Tuning a minibinder against a DUF7007 domain

The target was a DUF7007 domain-containing protein from Oscillospiraceae, possibly a single domain of it. Its site combined a hydrophobic patch (Pro69, Leu72, Tyr94, Ala97, Ile98), strands carrying Ser25 and Ile34, an acidic loop with Glu64 and Asp65, and a loop bearing Tyr88 and Phe89.

Target sequence: MYEEPNNSPWGKVQNWNYLCPGVYSVSTAGHGSIMAVADAAKIIFSTSALECAFRYEGFFCFEEDCDAPIALRELLDKNLITAPVNDYFKQGEYSDAIDRSLQEWHPEYWKARQKSMEKTVRSATSKPTRERG

Starting binder, 75 residues: QRFRRVREGEDVSAEELREFLDAAAELLRRYNQGFQVFFFYVASQTDFSSPEARRRFRFRFQGRLERFLRRIERQ

Predicted structure:
Amino acid sequence: MYEEPNNSPWGKVQNWNYLCPGVYSVSTAGHGSIMAVADAAKIIFSTSALECAFRYEGFFCFEEDCDAPIALRELLDKNLITAPVNDYFKQGEYSDAIDRSLQEWHPEYWKARQKSMEKTVRSATSKPTRERG
Amino acid sequence: QRFRRVREGEDVSAEELREFLDAAAELLRRYNQGFQVFFFYVASQTDFSSPEARRRFRFRFQGRLERFLRRIERQ
Repeated sequence: MYEEPNNSPWGKVQNWNYLCPGVYSVSTAGHGSIMAVADAAKIIFSTSALECAFRYEGFFCFEEDCDAPIALRELLDKNLITAPVNDYFKQGEYSDAIDRSLQEWHPEYWKARQKSMEKTVRSATSKPTRERG
Repeated sequence: QRFRRVREGEDVSAEELREFLDAAAELLRRYNQGFQVFFFYVASQTDFSSPEARRRFRFRFQGRLERFLRRIERQ
């Protein structure tokens, strides 16, 4: 299927997990990211998401501190992953945390996403409603 | 400072792993940082009944949480 990541911008990959085909959670000795094979990324991710990614060899990389919420939001939107519900995140809270992070740290990505997802409204009778995951 | 440092391959009990997760939740809850959602997604995909999985997860993330703590202290 897709190649597994052996190296990353931060060194040799020590651990990885699938998120979905072609998209991996990746760890090195001191850092991590979400890495997506370029062919998969171009199918899965919006242009605005790809513009936030770092390129490394045949992968798009979403750095664990700053960019991972972009990749996670895209995967959730396409139903390729499911938001966790557990002791740390009750129903809806995981998506809320992602969305707050994106609004604060990636406002241009967030604006582009909201514009692309803008619903067809029946006149001005409905105010825009923020969807929670 | 808040986390016991573990060496690669050092055992981590289920209780120690739970304490690590609870401490991370408390630390990261105050900030809508991308690391919070990444960290807890990886945790949600990890079978912590496995000693190997606990060992790898704890070792993988201990340094990142320490760096995050230092950034908060500078704020």

The binder laid its second helix across the site, flanked by the first and third. All structures were predicted, and all binding outcomes were computed from them rather than measured. Each step mutated the reference, the best binder up to that point, and only improvements were carried forward.

With Gln33Tyr + Phe35Ala + Arg56Tyr, the binder's predicted hold on the target loosened. Phe35 had rested against target Glu64 and Asp65, whereas alanine reached only Asp65. Tyr33 also met Asp65, but perhaps could not replace the cover that the original ring provided.

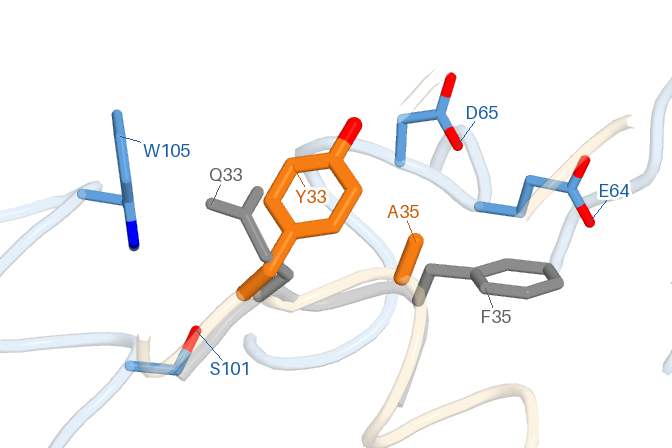
Phe35Ala and Gln33Tyr near target Glu64, Asp65, Ser101 and Trp105, with old side chains gray, new ones orange and target residues blue. Each close-up shows one of several predicted models, with close polar atoms joined by dashes; the text goes by what most predictions agree on, which may be fewer bonds.

The Val37Lys + Phe38Asp + Arg56His + Arg64Gln variant's affinity was estimated to be far below the reference's. It could not be placed reliably on the target, so its contacts are unknown. Putting charges where Val37 had filled the hydrophobic patch and Phe38 had lain against target Ile34 and Ala68 was probably costly.

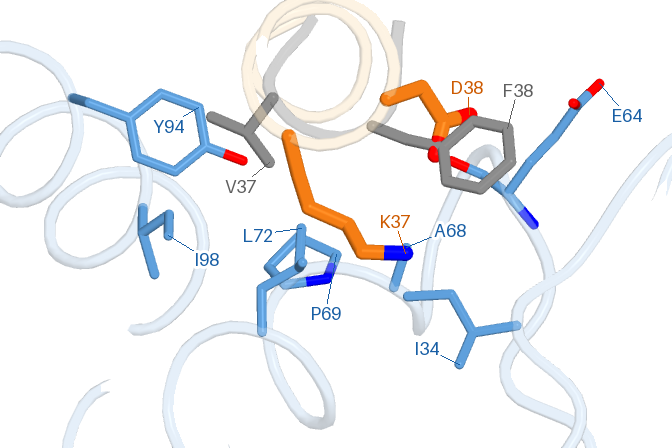
Val37Lys and Phe38Asp laid onto the earlier design's pose, near target Ile34, Ala68, Tyr94 and Ile98.

As a result of Phe35Ser + Ser44Glu + Arg56Lys, predicted affinity fell sharply. Serine gave up both the contact with target Glu64 and the main-chain hydrogen bond to Asp65. Glu44 gained a hydrogen bond to target Asn86, which evidently did not offset the losses.

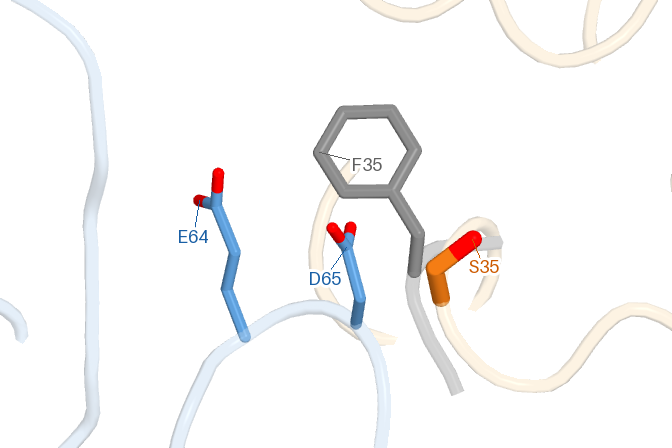
Phe35Ser beside target Glu64 and Asp65.

Leu21Trp + Asn32Lys + Arg64Ala made modelled binding much weaker. From the third helix, the binder's Arg64 had formed a salt bridge with target Glu64 and a hydrogen bond to the backbone of His31. Alanine could do neither, the likeliest cause, since Trp21 still contacted target Tyr88.

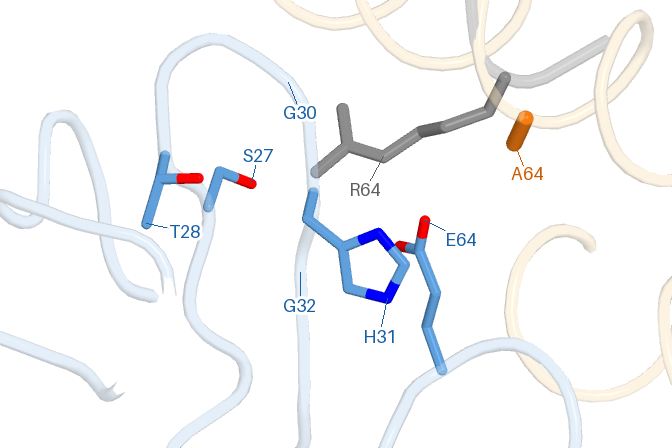
Arg64Ala near target Gly30, His31 and Glu64.

With Gln36Phe + Phe38Tyr + Phe40Met + Leu69Gln, the computed hold tightened, and this variant became the reference. Tyr38 kept most of the old ring's packing and added a hydrogen bond to target Ser25. Phe36 offered target Phe89 an aromatic partner, Met40 preserved contact with Tyr88 and Phe89, and Gln69 lay off the interface. No single mutation could be credited.

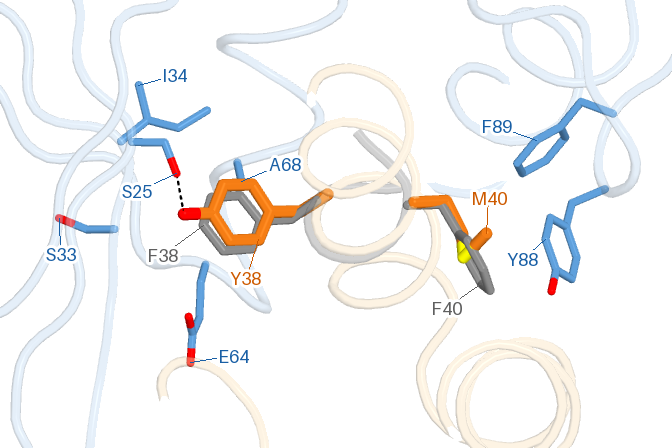
Phe38Tyr and Phe40Met with target Ser25, Ile34, Tyr88 and Phe89.

Affinity of the Leu21Ile + Phe35Val + Val37Thr + Phe68Leu variant was estimated to be lower than the reference's. Threonine resembles valine in shape, but it brought a hydroxyl into the hydrophobic patch and lost target Pro69. Val35 no longer reached target Glu64. Either change may have outweighed Ile21's closer contact with target Tyr88.

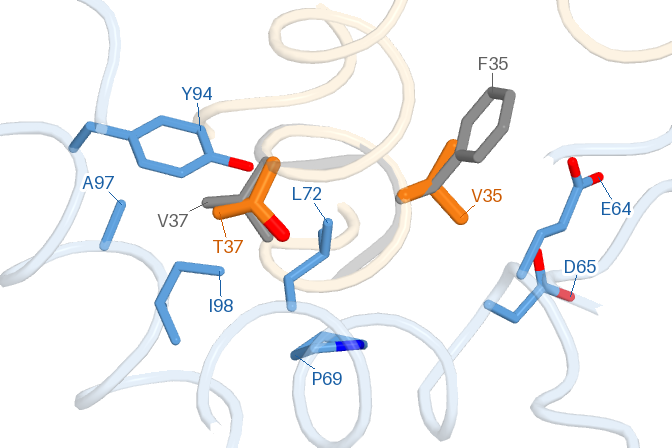
Val37Thr and Phe35Val near target Glu64, Asp65, Pro69 and Tyr94.

After Arg18Tyr + Arg29Glu + Arg56Glu, predicted affinity held roughly steady. The binder lost Arg18's salt bridge to target Asp87 and Arg56's hydrogen bond to Asn15. These peripheral links seemed dispensable, perhaps because water competes well for such groups, although small gains elsewhere may have compensated.

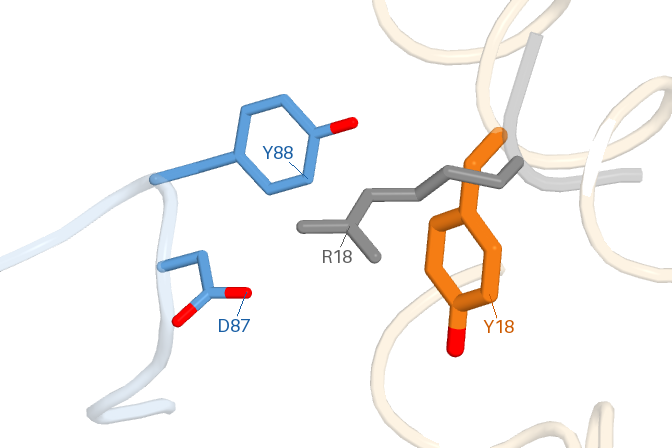
Arg18Tyr beside target Asp87 and Tyr88.

Val37Pro + Ser44Gln + Arg64Glu made computed binding far weaker. The binder's new glutamate sat close to target Glu64, replacing a salt bridge with likely repulsion. Pro37 kept the backbone hydrogen bond to target Tyr94 but lost Pro69, and Gln44 still lay against Pro84.

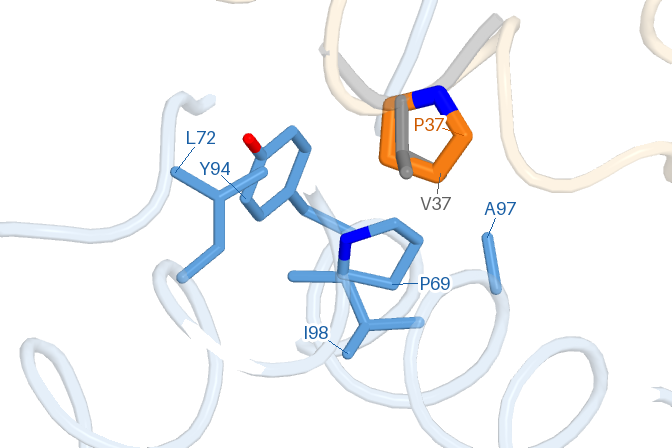
Val37Pro among target Pro69, Tyr94, Ala97 and Ile98.

With Gly34Ala + Tyr38Phe + Arg64Lys, the modelled hold was essentially unchanged. Phe38 lacked the hydrogen bond to target Ser25, while Ala34 gained contact with Cys66 and Pro69. Lys64 bridged both target Glu64 and Asp65, suggesting that positive charge mattered more than arginine itself.

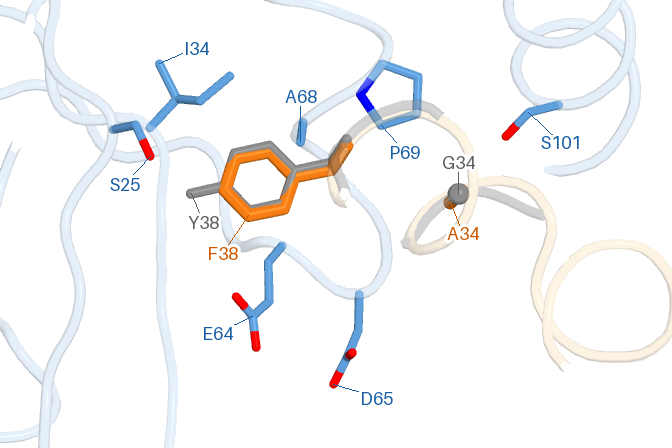
Tyr38Phe and Gly34Ala near target Ser25, Ile34 and Pro69.

The Gln33Pro + Val37Leu + Tyr38Phe variant's affinity was estimated to be close to the reference's. Leucine stayed in the hydrophobic patch, trading target Pro69 for Phe89, and Pro33 only grazed Trp105. Phe38 kept its packing without the Ser25 hydrogen bond, so gains and losses may have cancelled.

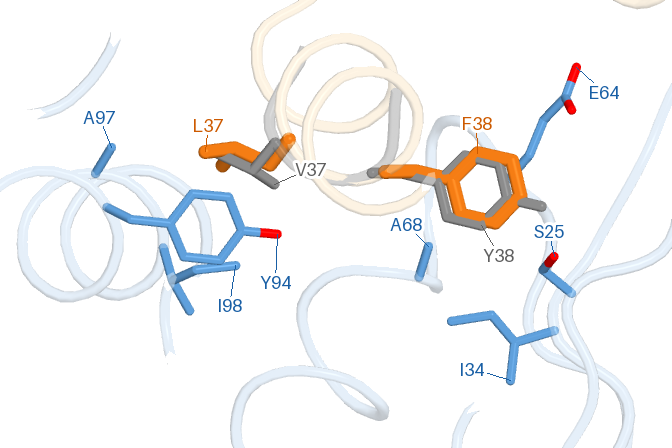
Tyr38Phe and Val37Leu with target Ser25, Ile34, Tyr94 and Ile98.

Following Tyr38Gln + Tyr41Phe + Phe68Leu, predicted affinity stayed about level. Gln38 retained the hydrogen bond to target Ser25 and contact with Ile34, so a ring was apparently not essential there. Phe41 kept all of tyrosine's partners except target Leu72, and the binder's Asn32 picked up a hydrogen bond to Asp65.

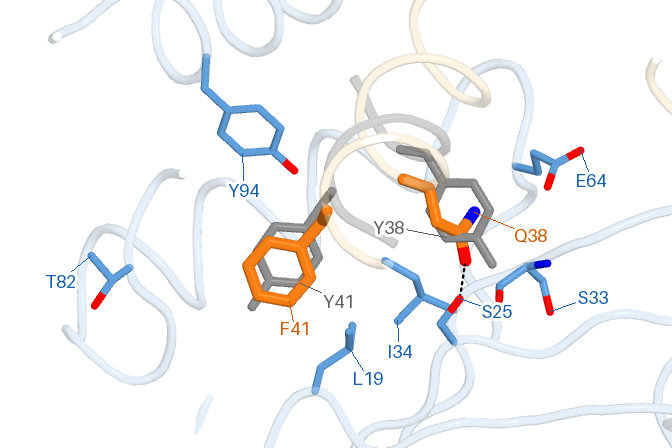
Tyr38Gln and Tyr41Phe near target Leu19, Ser25, Ile34 and Tyr94.

Gln33Thr + Phe35Lys + Met40Leu made modelled binding weaker. The contacts did not readily explain this: Lys35 formed salt bridges with target Glu64 and Asp65, Thr33 hydrogen-bonded to Ser101, and Leu40 kept methionine's partners. Still, every variant that replaced Phe35 had fared worse, hinting that its broad ring was worth more than added charge.

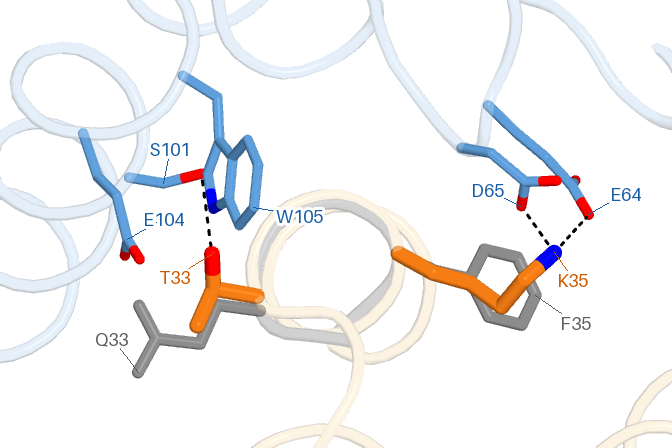
Gln33Thr and Phe35Lys near target Glu64, Asp65 and Ser101.

With Gln33Pro + Val37Leu + Arg58Tyr, the predicted hold tightened, giving a new reference. Leu37 again reached target Phe89 alongside Tyr94, Ala97 and Ile98, and Pro33 may have steadied the start of the second helix. The first two mutations had earlier been neutral in company with Tyr38Phe. The difference could therefore reflect keeping Tyr38, or an indirect effect of Tyr58, which made no lasting target contact.

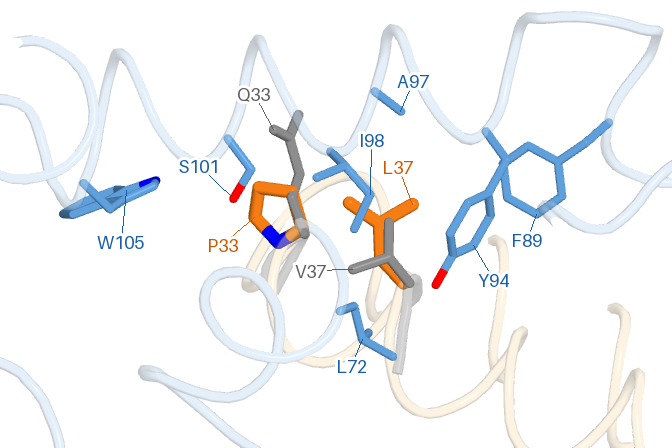
Val37Leu and Gln33Pro with target Phe89, Tyr94, Ile98 and Trp105.

The Asp22Leu + Tyr38Trp + Val42Asn + Arg56Trp variant's affinity was estimated to be below the reference's. Trp38 touched more of the target, including Leu19, but swapped the Ser25 hydrogen bond for one to Glu64. Leu22 lost aspartate's hydrogen bond to target Tyr88, and other first-helix contacts went too, possibly cancelling any benefit from the larger ring.

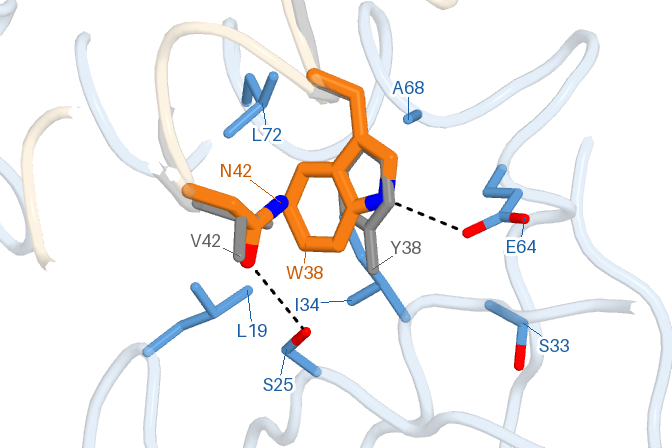
Tyr38Trp and Val42Asn near target Leu19, Ser25, Ile34 and Glu64.

As a result of Asp11Pro + Gly34Pro + Arg64Lys, predicted affinity rose, and the variant replaced the reference. Where glycine had only brushed the target, Pro34 nestled against Cys66, Pro69 and Trp105, and it may also have stiffened the helix's first turn. Lys64 reproduced arginine's bonds to target His31, Glu64 and Asp65, and Pro11 lay away from the interface. Pro34 was thus the plausible contributor, though never tested alone.

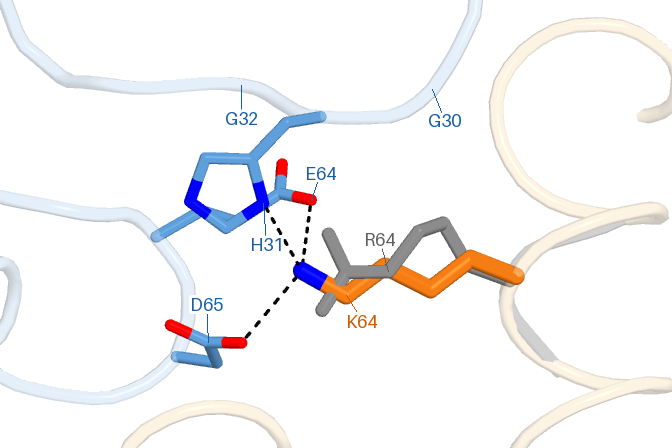
Arg64Lys beside target His31, Glu64 and Asp65.

Leu37Ser + Arg60Ile + Lys64Phe made computed binding much weaker. Ser37 kept the backbone hydrogen bond to target Tyr94 but packed only against Ile98. Ile60 lost the hydrogen bond to target Ser25, and Phe64 gave up both salt bridges. Hydrophobic packing and charge pairing had been removed together, probably compounding the damage.

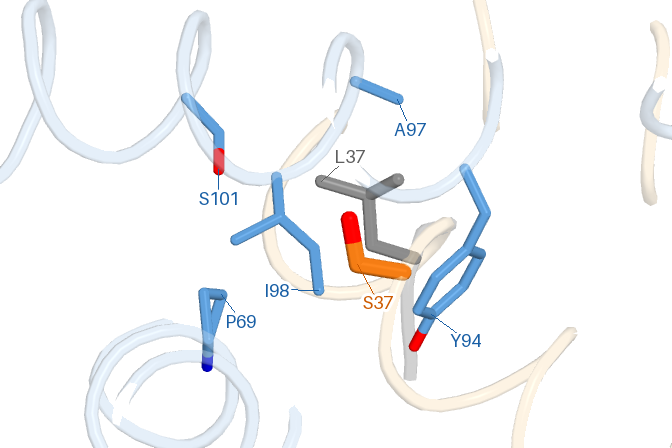
Leu37Ser near target Tyr94, Ala97 and Ile98.

The best design overall combined Gln36Phe + Phe38Tyr + Phe40Met + Leu69Gln, then Gln33Pro + Val37Leu + Arg58Tyr, then Asp11Pro + Gly34Pro + Arg64Lys. Its interface was modelled with confidence, and it was predicted to bind far better than the start.

Final binder: QRFRRVREGEPVSAEELREFLDAAAELLRRYNPPFFLYFMYVASQTDFSSPEARRRFYFRFQGKLERFQRRIERQ

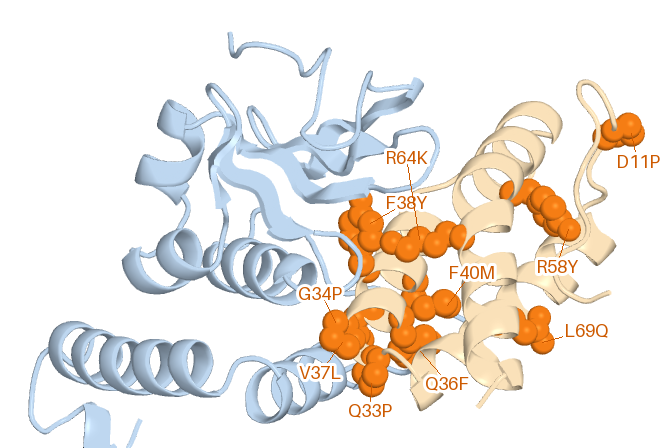
The final complex, with the target pale blue, the binder pale orange and side chains that differ from the start as orange spheres.

For this target, the predictions favored a largely nonpolar second helix supported by a positive charge on the third. Binder position 37 did best with leucine or valine against target Tyr94, Ala97 and Ile98, and position 64 with lysine or arginine facing target Glu64 and Asp65. The preferred design kept Phe35 over that acidic loop, with Pro34 against target Pro69 and Trp105, Phe36 and Met40 against the Tyr88 and Phe89 loop, and an aromatic at 41 against Leu19, Ile81 and Pro84. Tyr38 combined packing with a hydrogen bond to target Ser25, though phenylalanine and glutamine were tolerated.

Although mutations always came in groups, the predictions argued against polar residues or proline at binder position 37, a neutral or acidic residue at 64, replacing Phe35 and, less certainly, aspartate or tryptophan at 38. Extra polar contacts did not make up for such changes.